The starting design is an antibody Fv modelled against phage tail assembly chaperone G from Bacillaceae. It sits mainly on strands near the target's N-terminus and on the loop between them.

Target: MNNMKVTLEINKKEKQFIAPSIKARAFRRALELNAKLDFENLTVDDLDTLTGFVCEVYGNQFTVDDLYDGLPAAEFLPTLTDTMTAIVSGVGGAEGNEGNDQGK

Starting design: VH: QITLKESGPTLVKPTQTLTLTCTVSGFSLTEHGVHWIRQPPGKALEWLGVILYGGKTYYNAAFMSRLTITKDNSKNQVVLTMNNMDPVDTATYYCARTDLIIQAFAYWGQGTLVTVSS VL: DIQMTQSPSSLSASVGDRVTITCKASQDINNNLAWYQQKPGKAPKLLIYDASSRYTGVPDRFSGSGYGTDFTFTISSLQPEDIATYFCQQYYDFNWTFGQGTKLEIK

Predicted starting complex, target first:
């Protein structure tokens, strides 16, 4: 239930990646970033930080450049924020900590 | 259930423009790209092009000067336009989708035969 | 373009026979190769992907092997319903290309 996914264009192909199980370190890091960043006034450095975090959440199956180059512009920020939200709001594997949800 | 279905004219005269529509069901065009592939009678399949989920298109170099693929996400339709048709373009035209993890064409339409003759 | 050369172009075999079809790529495509079955008047059906993996619902008699440039498709015991044309396809690099097909008939 905590299997997030993202589809990127890499070498003109659509490739889907599935995040491994979310561990407590990723959850802790998501809380740090959520407290630290001003999502109404994101800088380029903030976007690089979020993008790097998303790559780590996906086990580095793709790079920061892959993420920047492989997402449509309109989907870029939603992809980052949806990933953050899914981790913080209690993805399936973390249900005992924050409540229960098995979709996603 | 994932389905794709091609529709459009079955007979086209040389020099005319072919327009085919692929209507999809069971998946969203905002999540999956759709490819066009044709098969001349008795011959190998030829990949024509793709429109990716974000709207970006890629075309086979042999056809790119006369080929356009567009879509309407809300109508679940992908449209192939091919200009300046010639009798050698007579073929069964398919729309198809990959399985994003497998990367092979797991889902095909039934195909539509387009005949180009005077 | 990466050329995909199949052999043989046609093949006649008896029910129960082991059937082997080969596909050669003009350059290294790793394992990015699929095999399709196409019956007359029908769309192709995916059988094998990544050179050797069976797609969902495909019977065990169908198998594939190979890596790099040389690939083999095998039907271990031919059945009457296996009459079809079989195609390989590479998805390693743009443009995606198909073999010309092998028409399989039963004696």
């Amino acid at each position: 239930m905590n299997n997030m996914k993202v589809t990127l264009e890499i070498n003109k192909k659509e490739k889907q990646f599935i995040a491994p199980s979310i561990k407590a370190r990723a959850f802790r890091r998501a809380l740090e970033l959520n407290a630290k960043l001003d999502f109404e006034n994101l800088t380029v450095d903030d976007l690089d930080t979020l993008t790097g975090f998303v790559c780590e959440v996906y086990g580095n199956q793709f790079t920061v450049d892959d993420l920047y180059d492989g997402l449509p512009a309109a989907e870029f920020l939603p992809t980052l924020t949806d990933t953050m939200t899914a981790i913080v709001s209690g993805v399936g594997g973390a249900e005992g900590n924050e409540g229960n949800d098995q979709g996603k | 259930q994932i389905t794709l279905k091609e529709s459009g004219p079955t007979l086209v005269k040389p020099t005319q423009t072919l327009t085919l529509t692929c209507t999809v069901s069971g998946f969203s065009l905002t999540e999956h790209g759709v490819h066009w592939i044709r098969q001349p009678p008795g011959k190998a399949l030829e990949w024509l092009g793709v429109i990716l989920y974000g709207g970006k298109t890629y075309y086979n170099a042999a056809f790119m000067s006369r080929l356009t693929i567009t879509k309407d996400n809300s109508k679940n339709q992908v449209v192939l336009t091919m200009n300046n048709m010639d009798p050698v373009d007579t073929a069964t035209y398919y729309c198809a989708r990959t399985d994003l993890i497998i990367q092979a064409f797991a889902y095909w339409g039934q195909g539509t035969l387009v005949t180009v003759s005077s | 373009d990466i050329q995909m050369t199949q052999s043989p172009s046609s093949l006649s075999a008896s029910v129960g026979d082991r059937v082997t079809i080969t596909c050669k790529a003009s350059q290294d495509i790793n394992n990015n190769l699929a095999w399709y079955q196409q019956k007359p008047g029908k769309a192709p059906k995916l059988l094998i992907y990544d050179a050797s993996s069976r797609y969902t619902g495909v019977p065990d008699r169908f198998s594939g092997s190979g890596y790099g440039t040389d690939f083999t498709f095998t039907i271990s015991s031919l059945q009457p319903e296996d009459i079809a044309t079989y195609f390989c396809q590479q998805y390693y690099d743009f443009n995606w290309t198909f073999g010309q097909g092998t028409k399989l008939e039963i004696k």

Every structure and outcome here is computed, and none is measured. Binder residues are marked HC (heavy chain) or LC (light chain) and numbered sequentially along each chain; unmarked numbered residues belong to the target.

The heavy chain gathers around Glu14 and reaches out to Thr7, Glu9, Gln16 and Pro72, while CDR-L3 meets Lys12 and Lys13. Each step compares one mutation with the reference, the best design so far.

## Step 1: HC G33N

HC Gly33, in CDR-H1, hydrogen-bonds to Glu14 through its backbone. If G33N is applied, binding is predicted to go down. The variant has no reliable pose, so we can only infer that a side chain crowds this close approach.

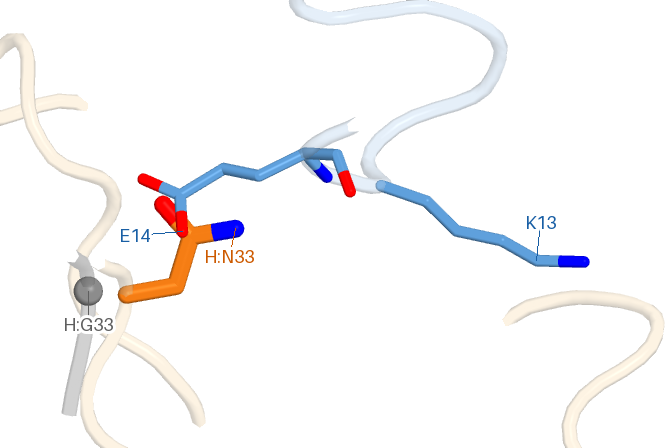
HC G33N is laid onto the reference pose, with the old residue in gray, the new in orange, and target Lys13 and Glu14 in blue. The close-ups each come from a single predicted structure, whose polar contacts are dashed; the text follows the consensus of the predictions, so the two can differ.

## Step 2: HC Y58K

HC Tyr58, in CDR-H2, hydrogen-bonds to Glu9 and rests against Glu9 and Lys12. With Y58K, predicted binding deteriorates relative to the reference. The new contacts are uncertain. Lysine could in principle pair with Glu9, but it gives up the ring and may be repelled by Lys12.

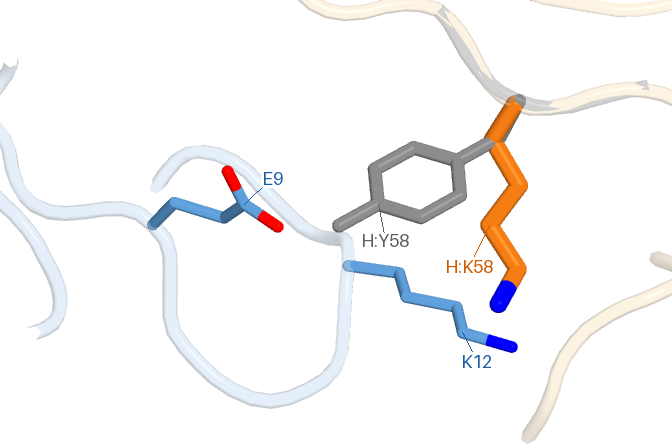
HC Y58K is laid onto the reference pose beside Glu9 and Lys12.

## Step 3: HC Y58F

Y58F keeps the ring that lies against Glu9 and Lys12 and removes the hydroxyl. The target is expected to find this variant a looser partner. No dependable pose emerges, but since only the hydroxyl differs, its bond to Glu9 probably matters.

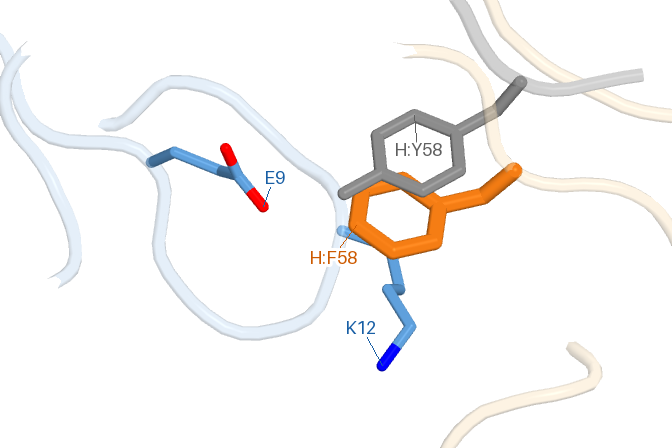
HC Y58F is shown with Glu9 and Lys12.

## Step 4: HC Y53N

HC Tyr53, in CDR-H2, touches Thr7, Glu14 and Pro72. Its side chain hydrogen-bonds to the Thr7 backbone, and its own backbone to Glu14. If Y53N is applied, computed binding falls. The variant cannot be placed with confidence; asparagine is polar but may be too short to reach Thr7.

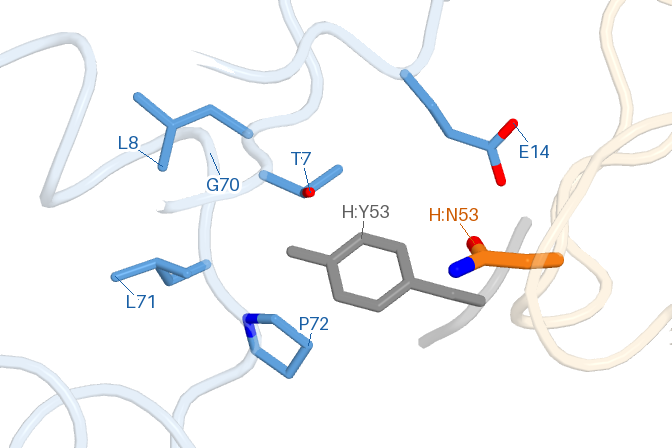
HC Y53N is shown with Thr7, Leu8, Glu14, Gly70, Leu71 and Pro72.

## Step 5: HC Y53V

Y53V replaces the same tyrosine, lying among Thr7, Glu14 and Pro72, with a branched hydrocarbon. Relative to the reference, modelled binding worsens. The pose is again unresolved. Valine offers neither length nor a side-chain hydrogen bond, which may account for the loss.

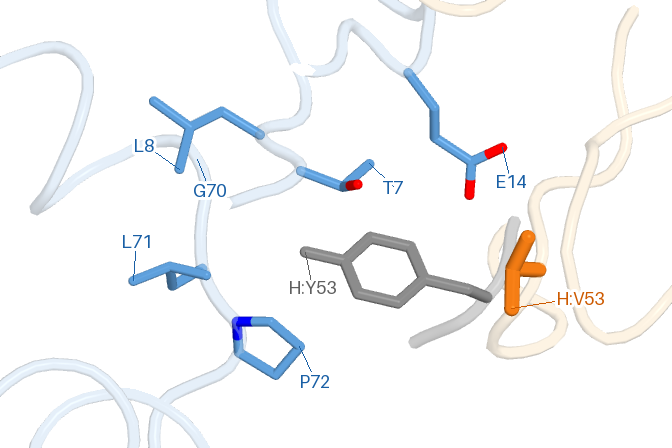
HC Y53V is shown with Thr7, Leu8, Glu14, Gly70, Leu71 and Pro72.

## Step 6: HC Y58M

Y58M puts a flexible, nonpolar chain where tyrosine meets Glu9 and Lys12. The prediction is a looser partner for the target, with no trustworthy pose. Lysine, phenylalanine and methionine all fall short, suggesting that this site favors a hydroxyl held toward Glu9 by a rigid ring.

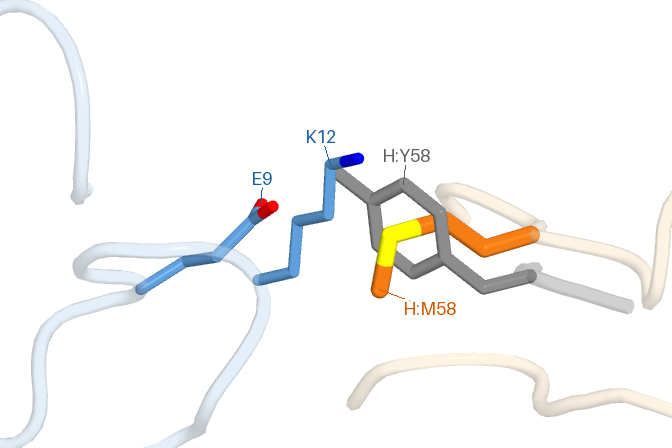
HC Y58M is shown with Glu9 and Lys12.

## Step 7: HC L100R

HC Leu100, in CDR-H3, lies against Glu14 and Gln16. If L100R is applied, binding is expected to drop. Arginine's placement is unclear, but any attraction to Glu14 apparently fails to make up for leucine's compact fit. The starting design is still the reference.

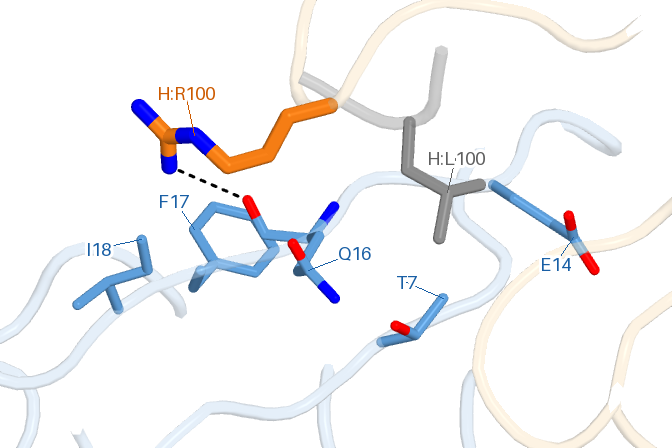
HC L100R is shown with Thr7, Glu14, Gln16, Phe17 and Ile18.

## Step 8: LC F94A

LC Phe94, in CDR-L3, leans on Lys12. With F94A, predicted binding improves over the reference. Alanine still touches Lys12, so the ring is unnecessary for that contact and may have crowded the target's loop. F94A is carried forward.

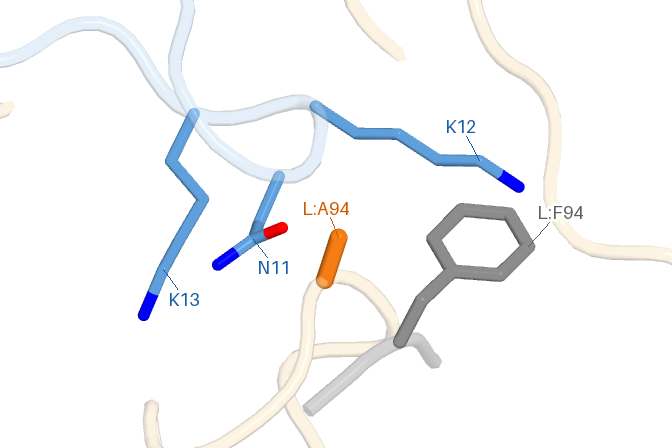
LC F94A is shown with Asn11, Lys12 and Lys13.

## Step 9: HC G54T

HC Gly54, in CDR-H2, only grazes Pro72. If G54T is engineered in, the target is predicted to find the binder a tighter partner.

Threonine settles against Pro72. Next door, HC Tyr53 gives up its Pro72 contact and its bond to the Thr7 backbone, and gains a hydrogen bond to Glu75, in a helix. The benefit may come from the added packing, the neighbor's rearrangement, or both. G54T joins the reference.

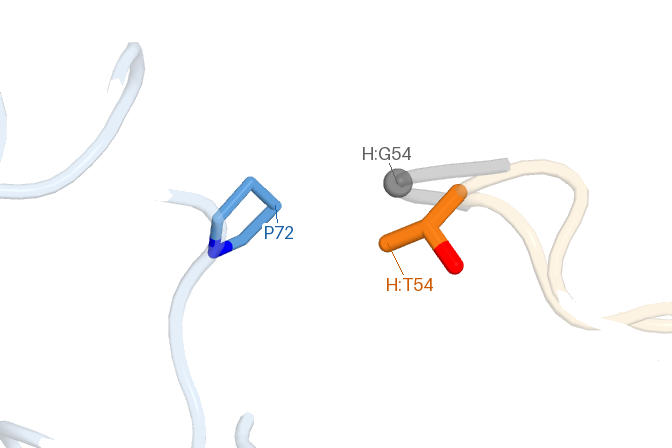
HC G54T is shown with Pro72.

## Step 10: HC L52V

HC Leu52, in CDR-H2, contacts both Glu9 and Glu14. If L52V is applied, computed binding goes down. Valine retains Glu14 but loses Glu9, probably because it is a carbon shorter and cannot span them.

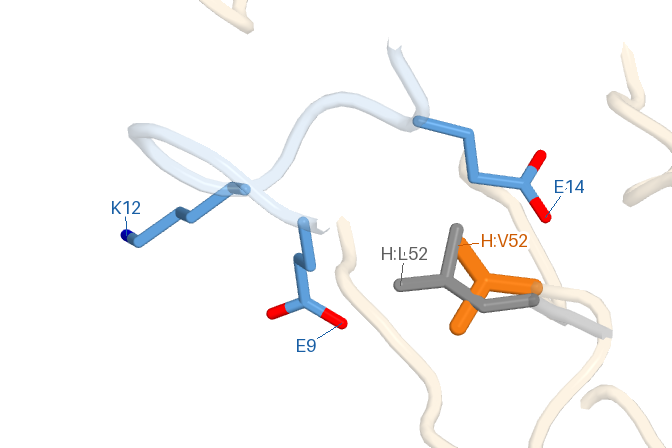
HC L52V is shown with Glu9, Lys12 and Glu14.

## Step 11: HC Y53N

Y53N returns in a changed setting: HC Tyr53 now hydrogen-bonds to Glu75, while still touching Thr7 and Glu14. Against this reference, predicted binding deteriorates sharply. Asparagine keeps only the backbone bond to Glu14. The side-chain contacts all disappear, supporting the inference that this position needs reach.

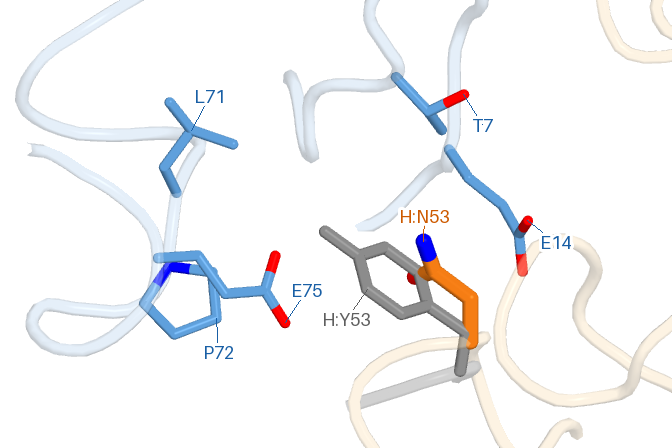
HC Y53N is shown with Thr7, Glu14, Leu71, Pro72 and Glu75.

## Step 12: HC L52K

L52K places a positive charge where leucine lies against Glu9 and Glu14. The target is expected to find this a far looser partner. No reliable pose is available. Together with the valine result, this suggests that the site depends on leucine's size and nonpolar shape. Glutamates have methylene groups to pack against, so an acidic neighbor does not always call for a base.

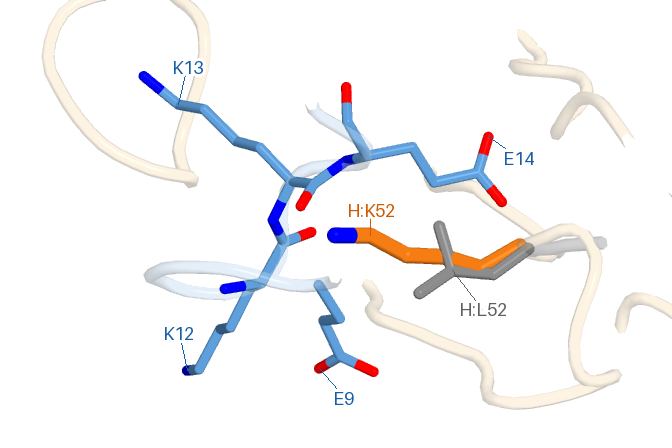
HC L52K is laid onto the reference pose beside Glu9, Lys12, Lys13 and Glu14.

## Step 13: LC W96Y

LC Trp96, in CDR-L3, rests on Lys13. If W96Y is applied, binding is predicted to go up. Tyrosine preserves the contact, and LC Ala94 now touches Lys13 too. The smaller ring plausibly lets the lysine sit closer to the binder's loop. W96Y is carried forward.

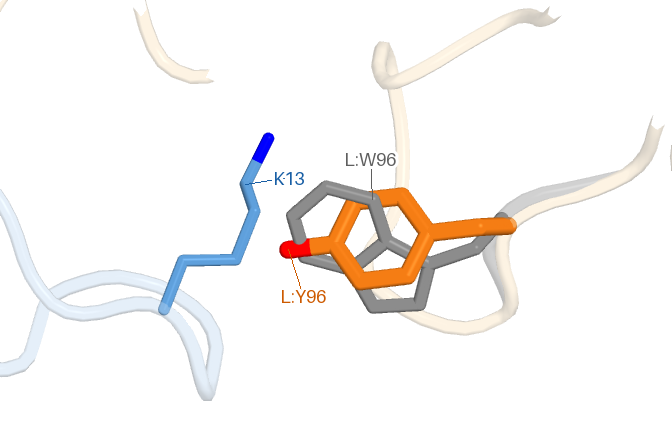
LC W96Y is shown with Lys13.

## Step 14: LC Y92F

In the current reference, LC Tyr92 of CDR-L3 hydrogen-bonds to Lys13 through its backbone. With Y92F, modelled binding stays about the same. Phenylalanine makes the same bond, which likely explains why the hydroxyl is not missed. The reference keeps tyrosine.

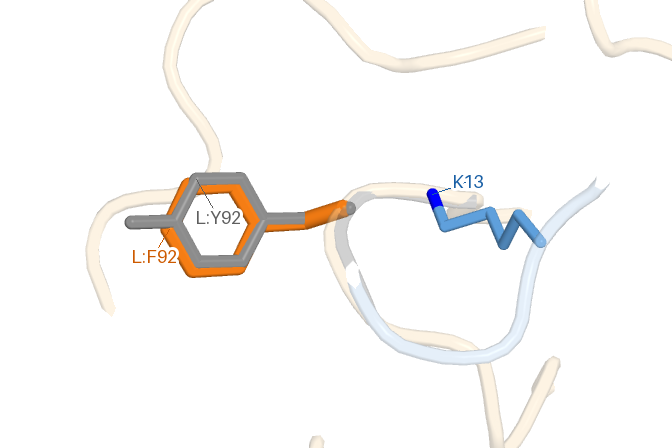
LC Y92F is shown with Lys13.

## Step 15: HC Y53R

HC Tyr53 contacts Thr7 and Glu14 and hydrogen-bonds to Glu75. If Y53R is engineered in, the target is predicted to gain a tighter partner.

Arginine forms a salt bridge with Glu75 and hydrogen-bonds to the Thr7 backbone, while keeping the packing and backbone bond at Glu14. Unlike asparagine and valine, it shares tyrosine's long reach, and its charged tip probably suits Glu75 better than a hydroxyl does. Y53R is kept.

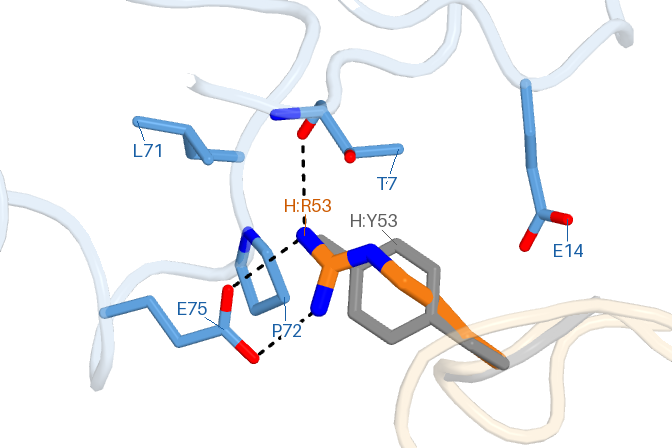
HC Y53R is shown with Thr7, Glu14, Leu71, Pro72 and Glu75.

## What the target wants

The best design of the series carries HC G54T + Y53R and LC F94A + W96Y. It is predicted to bind far better than the start, with a confidently modelled interface.

Final design: VH: QITLKESGPTLVKPTQTLTLTCTVSGFSLTEHGVHWIRQPPGKALEWLGVILRTGKTYYNAAFMSRLTITKDNSKNQVVLTMNNMDPVDTATYYCARTDLIIQAFAYWGQGTLVTVSS VL: DIQMTQSPSSLSASVGDRVTITCKASQDINNNLAWYQQKPGKAPKLLIYDASSRYTGVPDRFSGSGYGTDFTFTISSLQPEDIATYFCQQYYDANYTFGQGTKLEIK

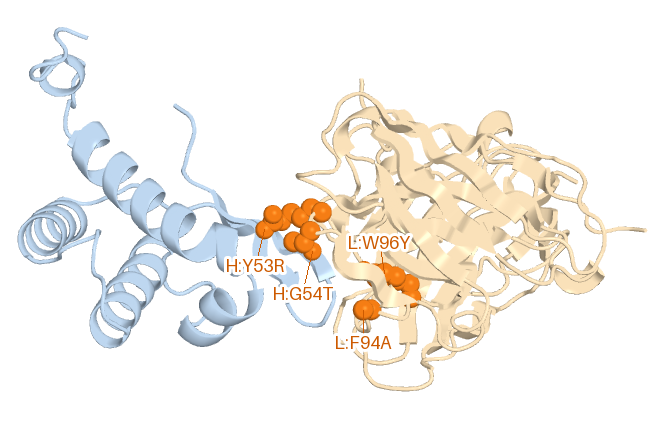
The whole final complex shows the target in pale blue and the binder in pale orange, with side chains that differ from the start as orange spheres.

The predictions favor a close fit around Glu9 and Glu14: glycine at HC 33, leucine at HC 52 and HC 100, and tyrosine, with its hydroxyl, at HC 58. CDR-H3 extends the modelled interface along the strand. HC Leu100 makes a backbone-to-backbone bond with Gln16, HC Ile101 touches Gln16, and HC Gln103 bonds to the Glu14 backbone and lies against Lys15, though HC 101 and HC 103 are not varied here.

Toward Glu75 and Pro72, the predictions favor a long hydrogen-bond donor at HC 53, with arginine the best of those tried, and a modest packing side chain such as threonine at HC 54. At Lys12 and Lys13 they favor reduced bulk, with alanine at LC 94 and tyrosine at LC 96, while LC Tyr91 and LC Tyr92 hold Lys13 through their backbones.

They argue against asparagine at HC 33, shorter side chains at HC 52 or HC 53, and positive charges at HC 52, HC 58 or HC 100 chosen simply because a glutamate is near. Among these variants, added charge helps predicted binding only at HC 53, where it reaches Glu75 and leaves the Glu14 contacts intact.